Reading a binder interface on a DUF551 domain-containing protein

The most distinctive residue of this site is a tryptophan on a β-strand, a broad aromatic surface for a binder to cover. It belongs to a DUF551 domain-containing protein from Gammaproteobacteria, and the binder set against it is a minibinder of 92 residues. Every structure and every outcome below is computed; none has been measured in a laboratory.

Target sequence: MNWIEIKEKYPEQWLLVEADKAHTTPSKRRHLDRISVLEQCSDGSSAFKSYREILNVFPDREYYYVHTS
Starting design: QSLYEVEFEGDGDQVLSALLKDENGNILYSIMAYREDGKDDEVPLQISDQDTLEILQVEEEKFTVKEVKELLLDENGNLDLEKVEKVVKKYQ

In silico complex, binder last:
């Protein structure tokens, strides 16, 4: 999904996401081209615990916390 | 204006998650910093541009909890727009 679609489907919340496709901009930021939502998070602590568990399985994947407001 | 503040001190994993808004309530940046238990001097910092979903991760330095607070918060523990914008400009 792209960012616009994610904001429509999951409004007003923190999400743990995986960047399925991303590129580095000239300003050295990661632009996320295609995104999968892994978890809808009620707070950062529970999201962080889930994040640590996922990284133990897939340490090379690119994960971020984003807010959809 | 920040919506959240999470204390970094204490046992266990700690997270600061916040939304930085302008005076009209538009969200300019989302901010995430987290401290793993036992890693008080390796606190990754992520700042996301709300419009484009461009991620700035400040990974080139090893920040302590104290340094992250000094980079982002005023003396009352509130998120400071001028400080956040300095970080964004310094690390682009």
């Amino acid at each position: 999904m792209n960012w616009i679609e994610i904001k429509e489907k999951y409004p007003e919340q923190w999400l743990l996401v995986e960047a399925d496709k991303a590129h580095t901009t000239p300003s050295k930021r990661r632009h996320l081209d295609r995104i999968s939502v892994l978890e809808q998070c009620s707070d950062g602590s529970s999201a962080f615990k889930s994040y640590r568990e996922i990284l133990n399985v897939f340490p090379d994947r690119e994960y971020y916390y984003v807010h959809t407001s | 204006q920040s919506l959240y503040e999470v204390e970094f001190e204490g046992d266990g994993d700690q997270v600061l998650s916040a939304l930085l808004k302008d005076e009209n309530g538009n969200i300019l940046y989302s901010i995430m910093a987290y401290r793993e238990d036992g890693k008080d001097d390796e606190v990754p910092l992520q700042i996301s541009d709300q419009d484009t979903l461009e991620i700035l991760q400040v990974e080139e330095e090893k920040f302590t909890v104290k340094e992250v607070k000094e980079l982002l918060l005023d003396e009352n523990g509130n998120l400071d727009l001028e400080k956040v914008e300095k970080v964004v400009k310094k690390y682009q």

The tryptophan is W14 of the target. Near it in the starting interface lie the target's F48, Y65 and H67, which the binder covers with side chains from its strands 2 and 3: V15, S17, L19, M32 and Y34. A second region of the target is strongly basic, with K28, R29, R30 and H31 in a row. Here the binder's strand 5 runs alongside, with E54 and L56 packed against R29 and the backbone of I55 hydrogen-bonded to that of R30. Between these regions, the binder's L53 packs into a largely nonpolar patch made by the target's W3, L32, I35 and V66. The site therefore asks for three things at once: aromatic and nonpolar cover, acidic partners, and a well-placed backbone.

Each design below is made from the current lead, meaning the best design so far, and is compared with it.

1. The first design carries one replacement, V15D, on binder strand 2. It comes out behind the starting design in the prediction, so the starting design remains the current lead. In the lead, V15 packs against the target's G44 and F48. With D15 the model finds no pose it can trust, so the new contacts can't be read. A likely reason for the result is that a charged aspartate is a poor substitute for a nonpolar side chain beside the aromatic ring of F48.

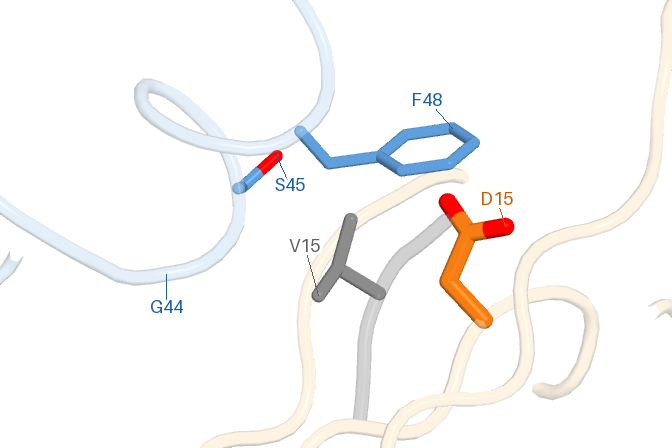
Close-up of V15D with target residues G44, S45 and F48 in blue, the old side chain in gray and the new one in orange. The close-ups each come from a single predicted structure, whose polar contacts are dashed; some don't hold up in repeat predictions, and the text doesn't count them.

2. The next design combines M32F + L53F + L56A, one replacement on binder strand 3 and two on strand 5. It is a far poorer predicted binder than the current lead, which is kept. In the lead, M32 packs on the target's W14 and Y65, L53 fills the patch formed by W3, L32, I35 and V66, and L56 lies against R29. None of these contacts can be checked in the new design, because its predicted placement is unreliable. The three replacements came together, and the contacts don't show which one does the harm.

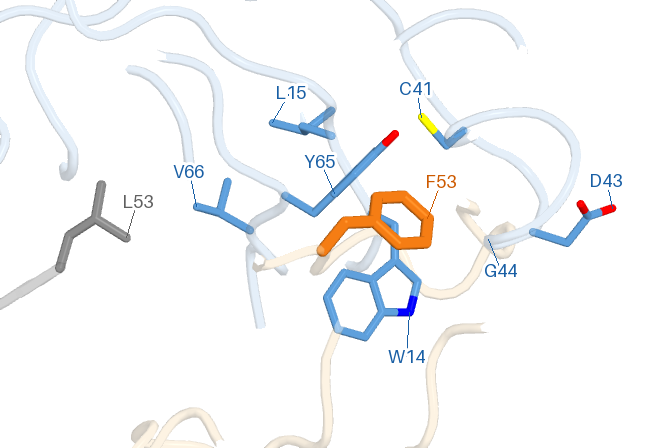
Close-up of L53F, laid onto the earlier design's pose, with target residues W14, L15, C41, D43, G44, Y65 and V66.

3. This design carries A18G + L53E + I55W, the first on binder strand 2 and the others on strand 5. It comes out behind in the prediction, and the current lead stays in place. A18 has no steady contact with the target to lose. L53 sits in the nonpolar patch, while I55 packs on the target's L32 and Y64 and pairs its backbone with that of R30. The pose is again too uncertain to show what replaces these contacts. The charge of E53 probably suits the nonpolar patch badly, though the larger W55 could also contribute.

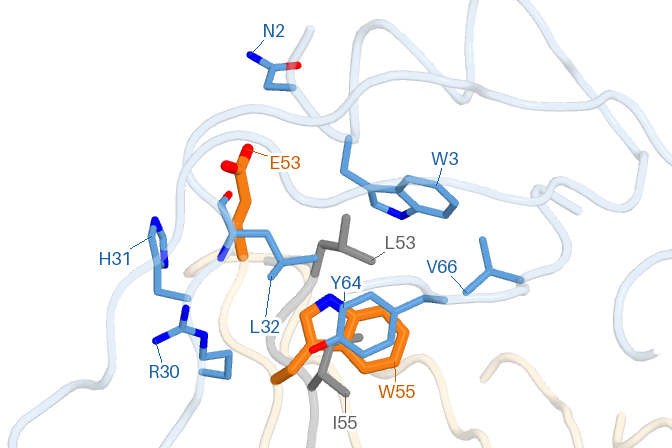
Close-up of I55W and L53E with target residues N2, W3, R30, H31, L32, Y64 and V66.

4. Here the replacements are V15R + M32A + E36K, on binder strand 2, strand 3 and the loop that follows strand 3. The result is a poorer predicted binder, and the current lead is unchanged. V15 had covered the target's G44 and F48, and M32 had covered W14 and Y65; E36 made only slight contact with F48. No dependable pose emerges for the new side chains. Less nonpolar cover over the aromatic residues is a plausible reason, since arginine brings charge and alanine is small, but the three effects can't be separated.

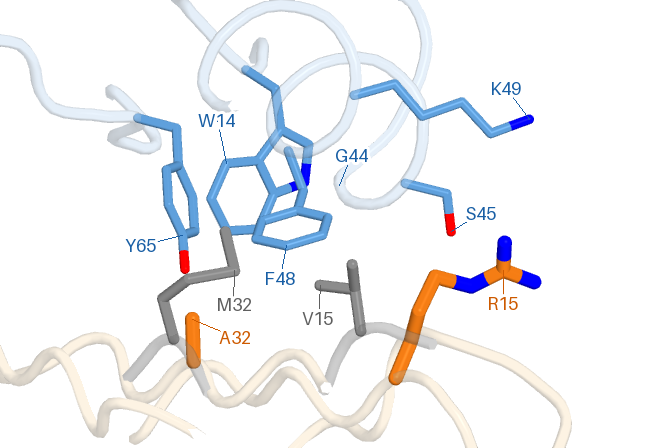
Close-up of V15R and M32A with target residues W14, G44, S45, F48, K49 and Y65.

5. A single replacement, S17M, enlarges a side chain on binder strand 2. The design comes out about level with the current lead in the prediction, so it is not carried forward. Both S17 and M17 pack on the target's W14, but the neighboring L19 loses its contacts with W14 and H67. The binder's K39 also ends up near the target's R52, where two positive charges would tend to repel. The larger side chain seems to replace cover that L19 already supplied, which may be why nothing is gained overall.

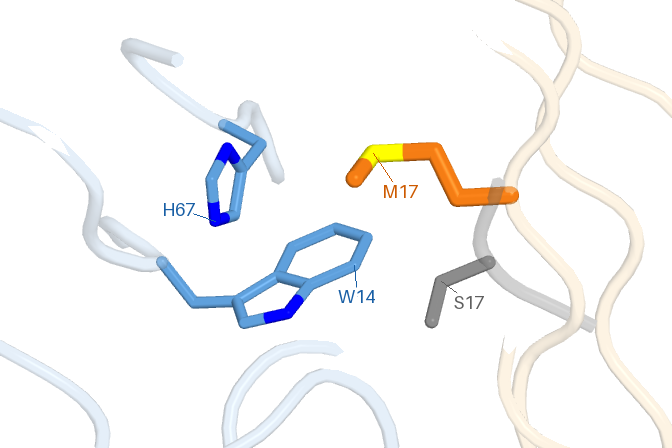
Close-up of S17M with target residues W14 and H67.

6. The next design brings together G10E on binder strand 1, Y34F on strand 3 and R35A in the loop after it. It comes out ahead in the prediction and becomes the current lead. F34 still packs on the target's F48, but its second partner is now Y65 instead of Y51. E10 gains no steady contact, and A35 touches F48 only lightly, as R35 did. Two unchanged binder residues form new hydrogen bonds, E7 to W14 and D11 to S45, while L19 gives up W14. Phenylalanine keeps the aromatic ring of tyrosine without its polar hydroxyl, which may suit these neighbors, but the credit can't be assigned to any one replacement.

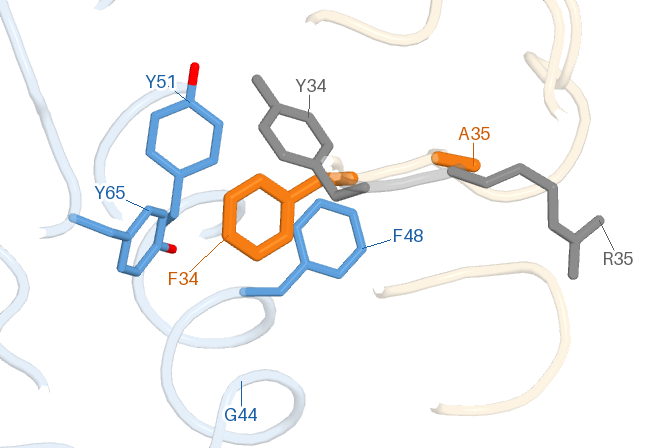
Close-up of Y34F and R35A with target residues G44, F48, Y51 and Y65.

7. One replacement, L53G, takes the side chain off position 53 of binder strand 5. The design is a better predicted binder and becomes the current lead. This is surprising from the contacts at that position alone: L53 packs on the target's W3, L32, I35 and V66 and pairs its backbone with that of L32, whereas G53 only grazes W3 and L32. The gains lie next door. The backbone of Q50 now bonds to K7, and E54 adds packing on R30 and a hydrogen bond to H31, although E7 loses its bond to W14. Glycine's small size may let these neighbors settle closer to the target.

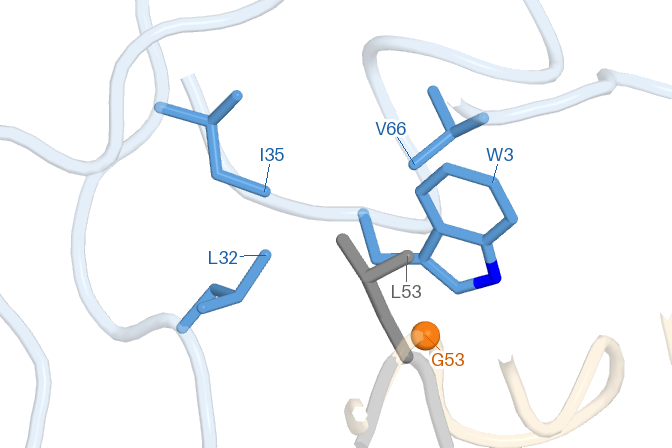
Close-up of L53G with target residues W3, L32, I35 and V66.

8. This design joins L19M on binder strand 2 with M32P + F34I on strand 3. It falls far behind in the prediction, and the current lead is kept. M19 holds H67 of the target and adds W14, but P32 keeps only Y65 of the two residues M32 had covered, and I34 has no steady contact where F34 had packed on F48 and Y65. The whole pose shifts, bringing the binder's L16 against S45. Proline generally fits poorly within a β-strand, which may contribute, but the three replacements are not separated.

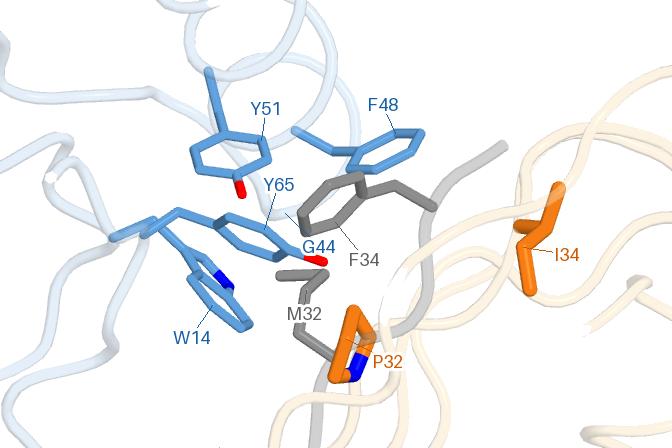
Close-up of F34I and M32P with target residues W14, G44, F48, Y51 and Y65.

9. The replacements here are D37L + Q50E in binder loops and E54I on strand 5. The design is a far poorer predicted binder, and the current lead stands. In that lead, D37 forms a salt bridge with the target's R52, and E54 forms one with R29 while also contacting R30 and H31. The backbone of Q50 bonds to W3 and K7, and its side chain bonds to the backbone of H67. The new interface can't be modelled with confidence. Leucine and isoleucine can't replace the negative charges that had faced arginines, a probable cause, though Q50E may matter too.

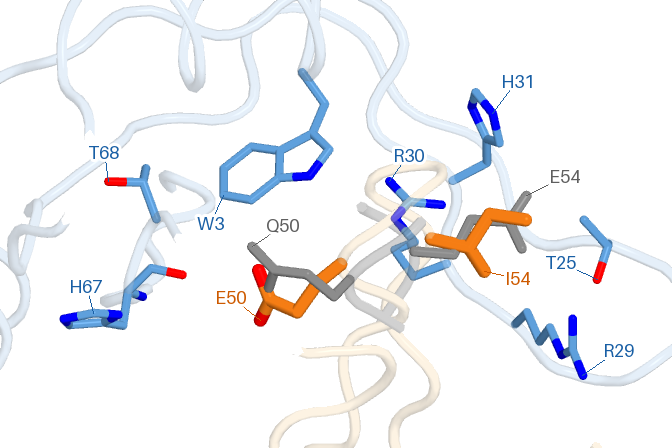
Close-up of E54I and Q50E with target residues W3, T25, R29, R30, H31, H67 and T68.

10. This design carries D11Y on binder strand 1, F34Y on strand 3 and G53K on strand 5. It comes out far behind in the prediction, leaving the current lead as it was. D11 had a hydrogen bond to the target's S45, F34 packed on F48 and Y65, and G53 made only light contact with W3 and L32. What the new side chains do is unknown, as the model settles on no clear arrangement. Lysine is much larger than glycine and also charged, so it may disturb the close approach at position 53, but any of the three could be responsible.

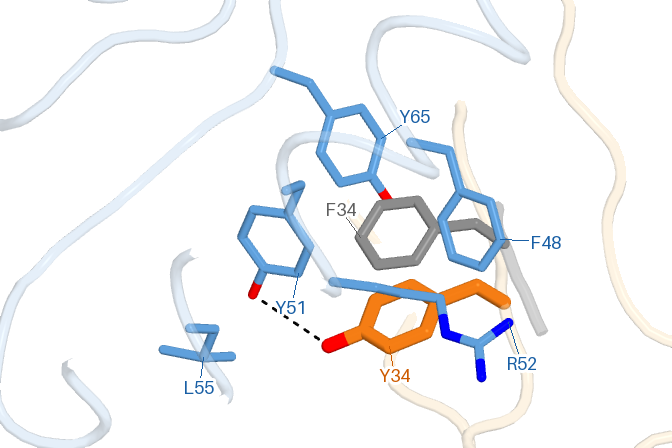
Close-up of F34Y with target residues F48, Y51, R52, L55 and Y65.

11. A single replacement, S30R, puts a long, charged side chain on binder strand 3. The design comes out ahead in the prediction and is the new current lead. S30 only brushed the target's W14, whereas R30 packs on H67 and forms a hydrogen bond to it. Nearby, the side chain of Q50 gains a bond to the backbone of S69, and the backbone of D51 gains one to K7. In exchange, S17 leaves W14 and L19 leaves H67. The likely reason is reach: arginine is long enough to contact a residue that serine does not.

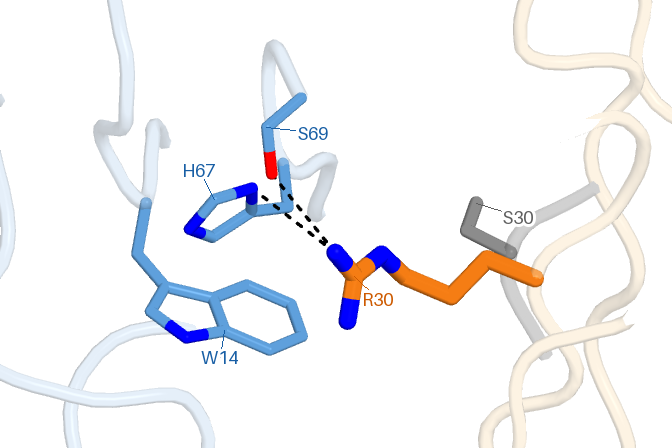
Close-up of S30R with target residues W14, H67 and S69.

12. One replacement, G53I, returns a nonpolar side chain to binder strand 5. The design is a poorer predicted binder, so G53 is retained in the current lead. I53 does win contacts: it packs on the target's W3 and L32 and pairs its backbone with that of L32, while the backbone of T52 bonds to H31. The losses are elsewhere, where D51 no longer bonds to K7, E54 no longer packs on R30, and E36 no longer packs on R52. As with leucine earlier, bulk at position 53 seems to cost its neighbors more than it earns.

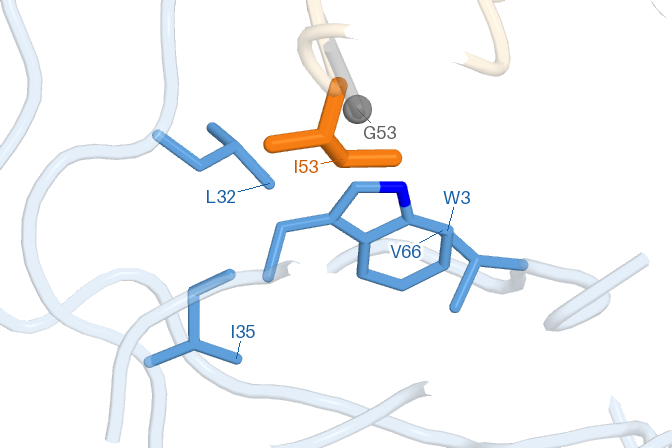
Close-up of G53I with target residues W3, L32, I35 and V66.

13. This design combines F34L on binder strand 3, I55M on strand 5 and E59Q in a loop. It comes out behind in the prediction, and the current lead holds. F34 packs on the target's W14, G44, F48 and Y65, but L34 keeps only F48. M55 preserves both the backbone pairing with R30 and the packing on Y64. Q59 loses a slight touch on Y51, and E36 loses its salt bridge with R52, while V15 gains F48. The reduced cover from the smaller, non-aromatic L34 is a reasonable suspect, but this design alone can't prove it.

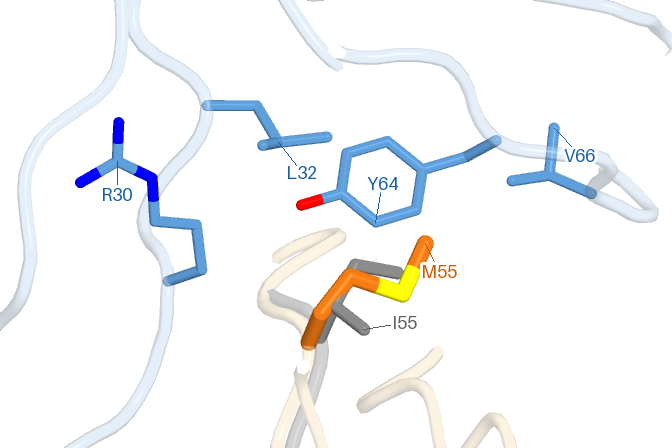
Close-up of I55M with target residues R30, L32, Y64 and V66.

14. F34L is now made by itself on the current lead. The design is a poorer predicted binder, and F34 stays. L34 still packs on the target's F48 and Y65 but gives up W14 and G44. V15 picks up G44, and E36 stops packing on R52. With no other replacement present, the result can be tied to position 34, where the likely reason is that leucine offers less surface than phenylalanine and no aromatic ring.

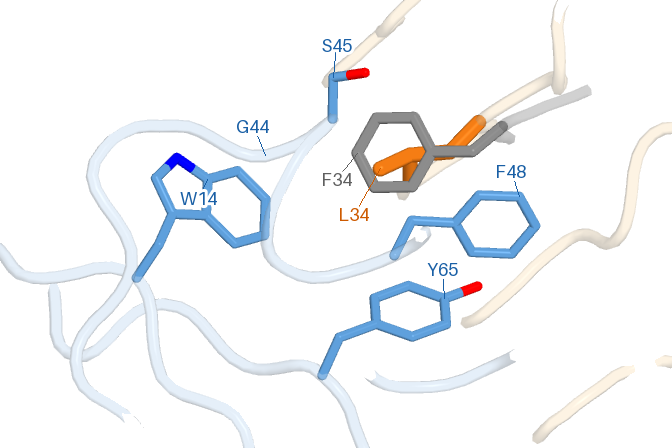
Close-up of F34L with target residues W14, G44, S45, F48 and Y65.

15. A single replacement, Q50V, alters the binder loop before strand 5. The design comes out behind in the prediction, and the current lead is kept. In the lead, the backbone of Q50 bonds to the target's W3 and K7, while its side chain bonds to the backbone of H67 and S69. V50 keeps only the backbone bond to W3 and packs on S69. D51 gains a salt bridge with K7, but I27 leaves S69 and E36 leaves R52. Valine has no polar group to replace the lost side-chain bonds, and the backbone bond to K7 is gone as well; either loss could explain the result.

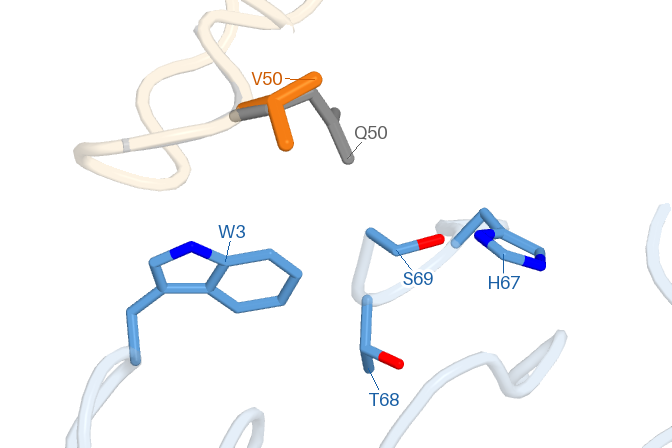
Close-up of Q50V with target residues W3, H67, T68 and S69.

16. The replacements in this design are P44L on binder strand 4 and Q50L + D51E in the loop before strand 5. It is a better predicted binder and becomes the current lead. L44 packs on the target's F48, as P44 did. L50 gives up the side-chain bonds to H67 and S69 but, unlike V50, keeps the backbone bonds to both W3 and K7. E51 also keeps its backbone bond to K7. The binder's Q57 now pairs its backbone with that of K28 and packs on R29 and R30, while I27 leaves S69 and E36 leaves F48. Keeping the loop's backbone bonds may be what makes L50 tolerable, but the gain belongs to the three replacements together.

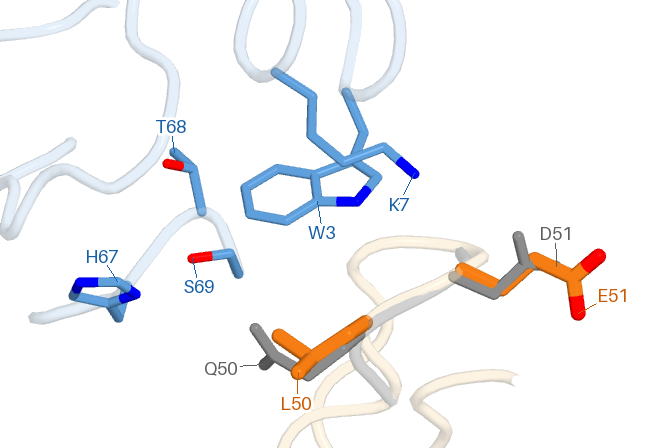
Close-up of Q50L and D51E with target residues W3, K7, H67, T68 and S69.

This last design is the overall best. It differs from the starting design by G10E + S30R + Y34F + R35A + P44L + Q50L + D51E + L53G, and it comes out far ahead of it in the prediction, with a confidently modelled interface.

Final design: QSLYEVEFEEDGDQVLSALLKDENGNILYRIMAFAEDGKDDEVLLQISDLETGEILQVEEEKFTVKEVKELLLDENGNLDLEKVEKVVKKYQ

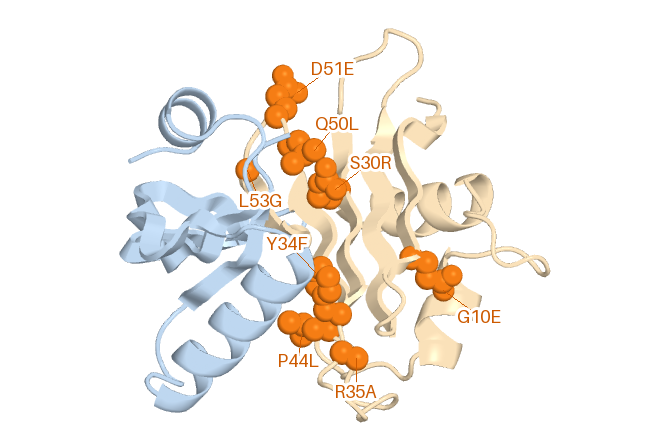
The whole final complex, with the target in pale blue, the binder in pale orange and the side chains that differ from the starting design as orange spheres.

What this target wants from a binder

Around the target's W14, G44, F48 and Y65, the predictions favor nonpolar cover, with an aromatic side chain at binder position 34. Leucine there is predicted to be worse on its own, and phenylalanine is the residue in the final design; whether tyrosine is truly inferior is unsettled, because it was exchanged only alongside other changes. M32 covers W14 and Y65, and every design that replaces it falls behind, though never as a lone change. At position 15, a charged side chain is best avoided: aspartate alone is predicted to be worse.

Along the basic stretch from K28 to H31, acidic side chains suit the target. In the final model E54 and D49 both form salt bridges with R29, and E36 does the same with R52. Keeping these charges is sensible, although the loss of E54 was tested only in company.

Next to the target's W3 and L32, position 53 favors glycine. Leucine and isoleucine both make more contacts there, yet both are predicted to be worse, a reminder that the number of contacts a residue makes is not the same as its value. At position 50, the backbone bonds to W3 and K7 look worth protecting: leucine keeps both and valine does not, though leucine was tested only with two other changes. At position 30, a long arginine that reaches H67 is favored over serine.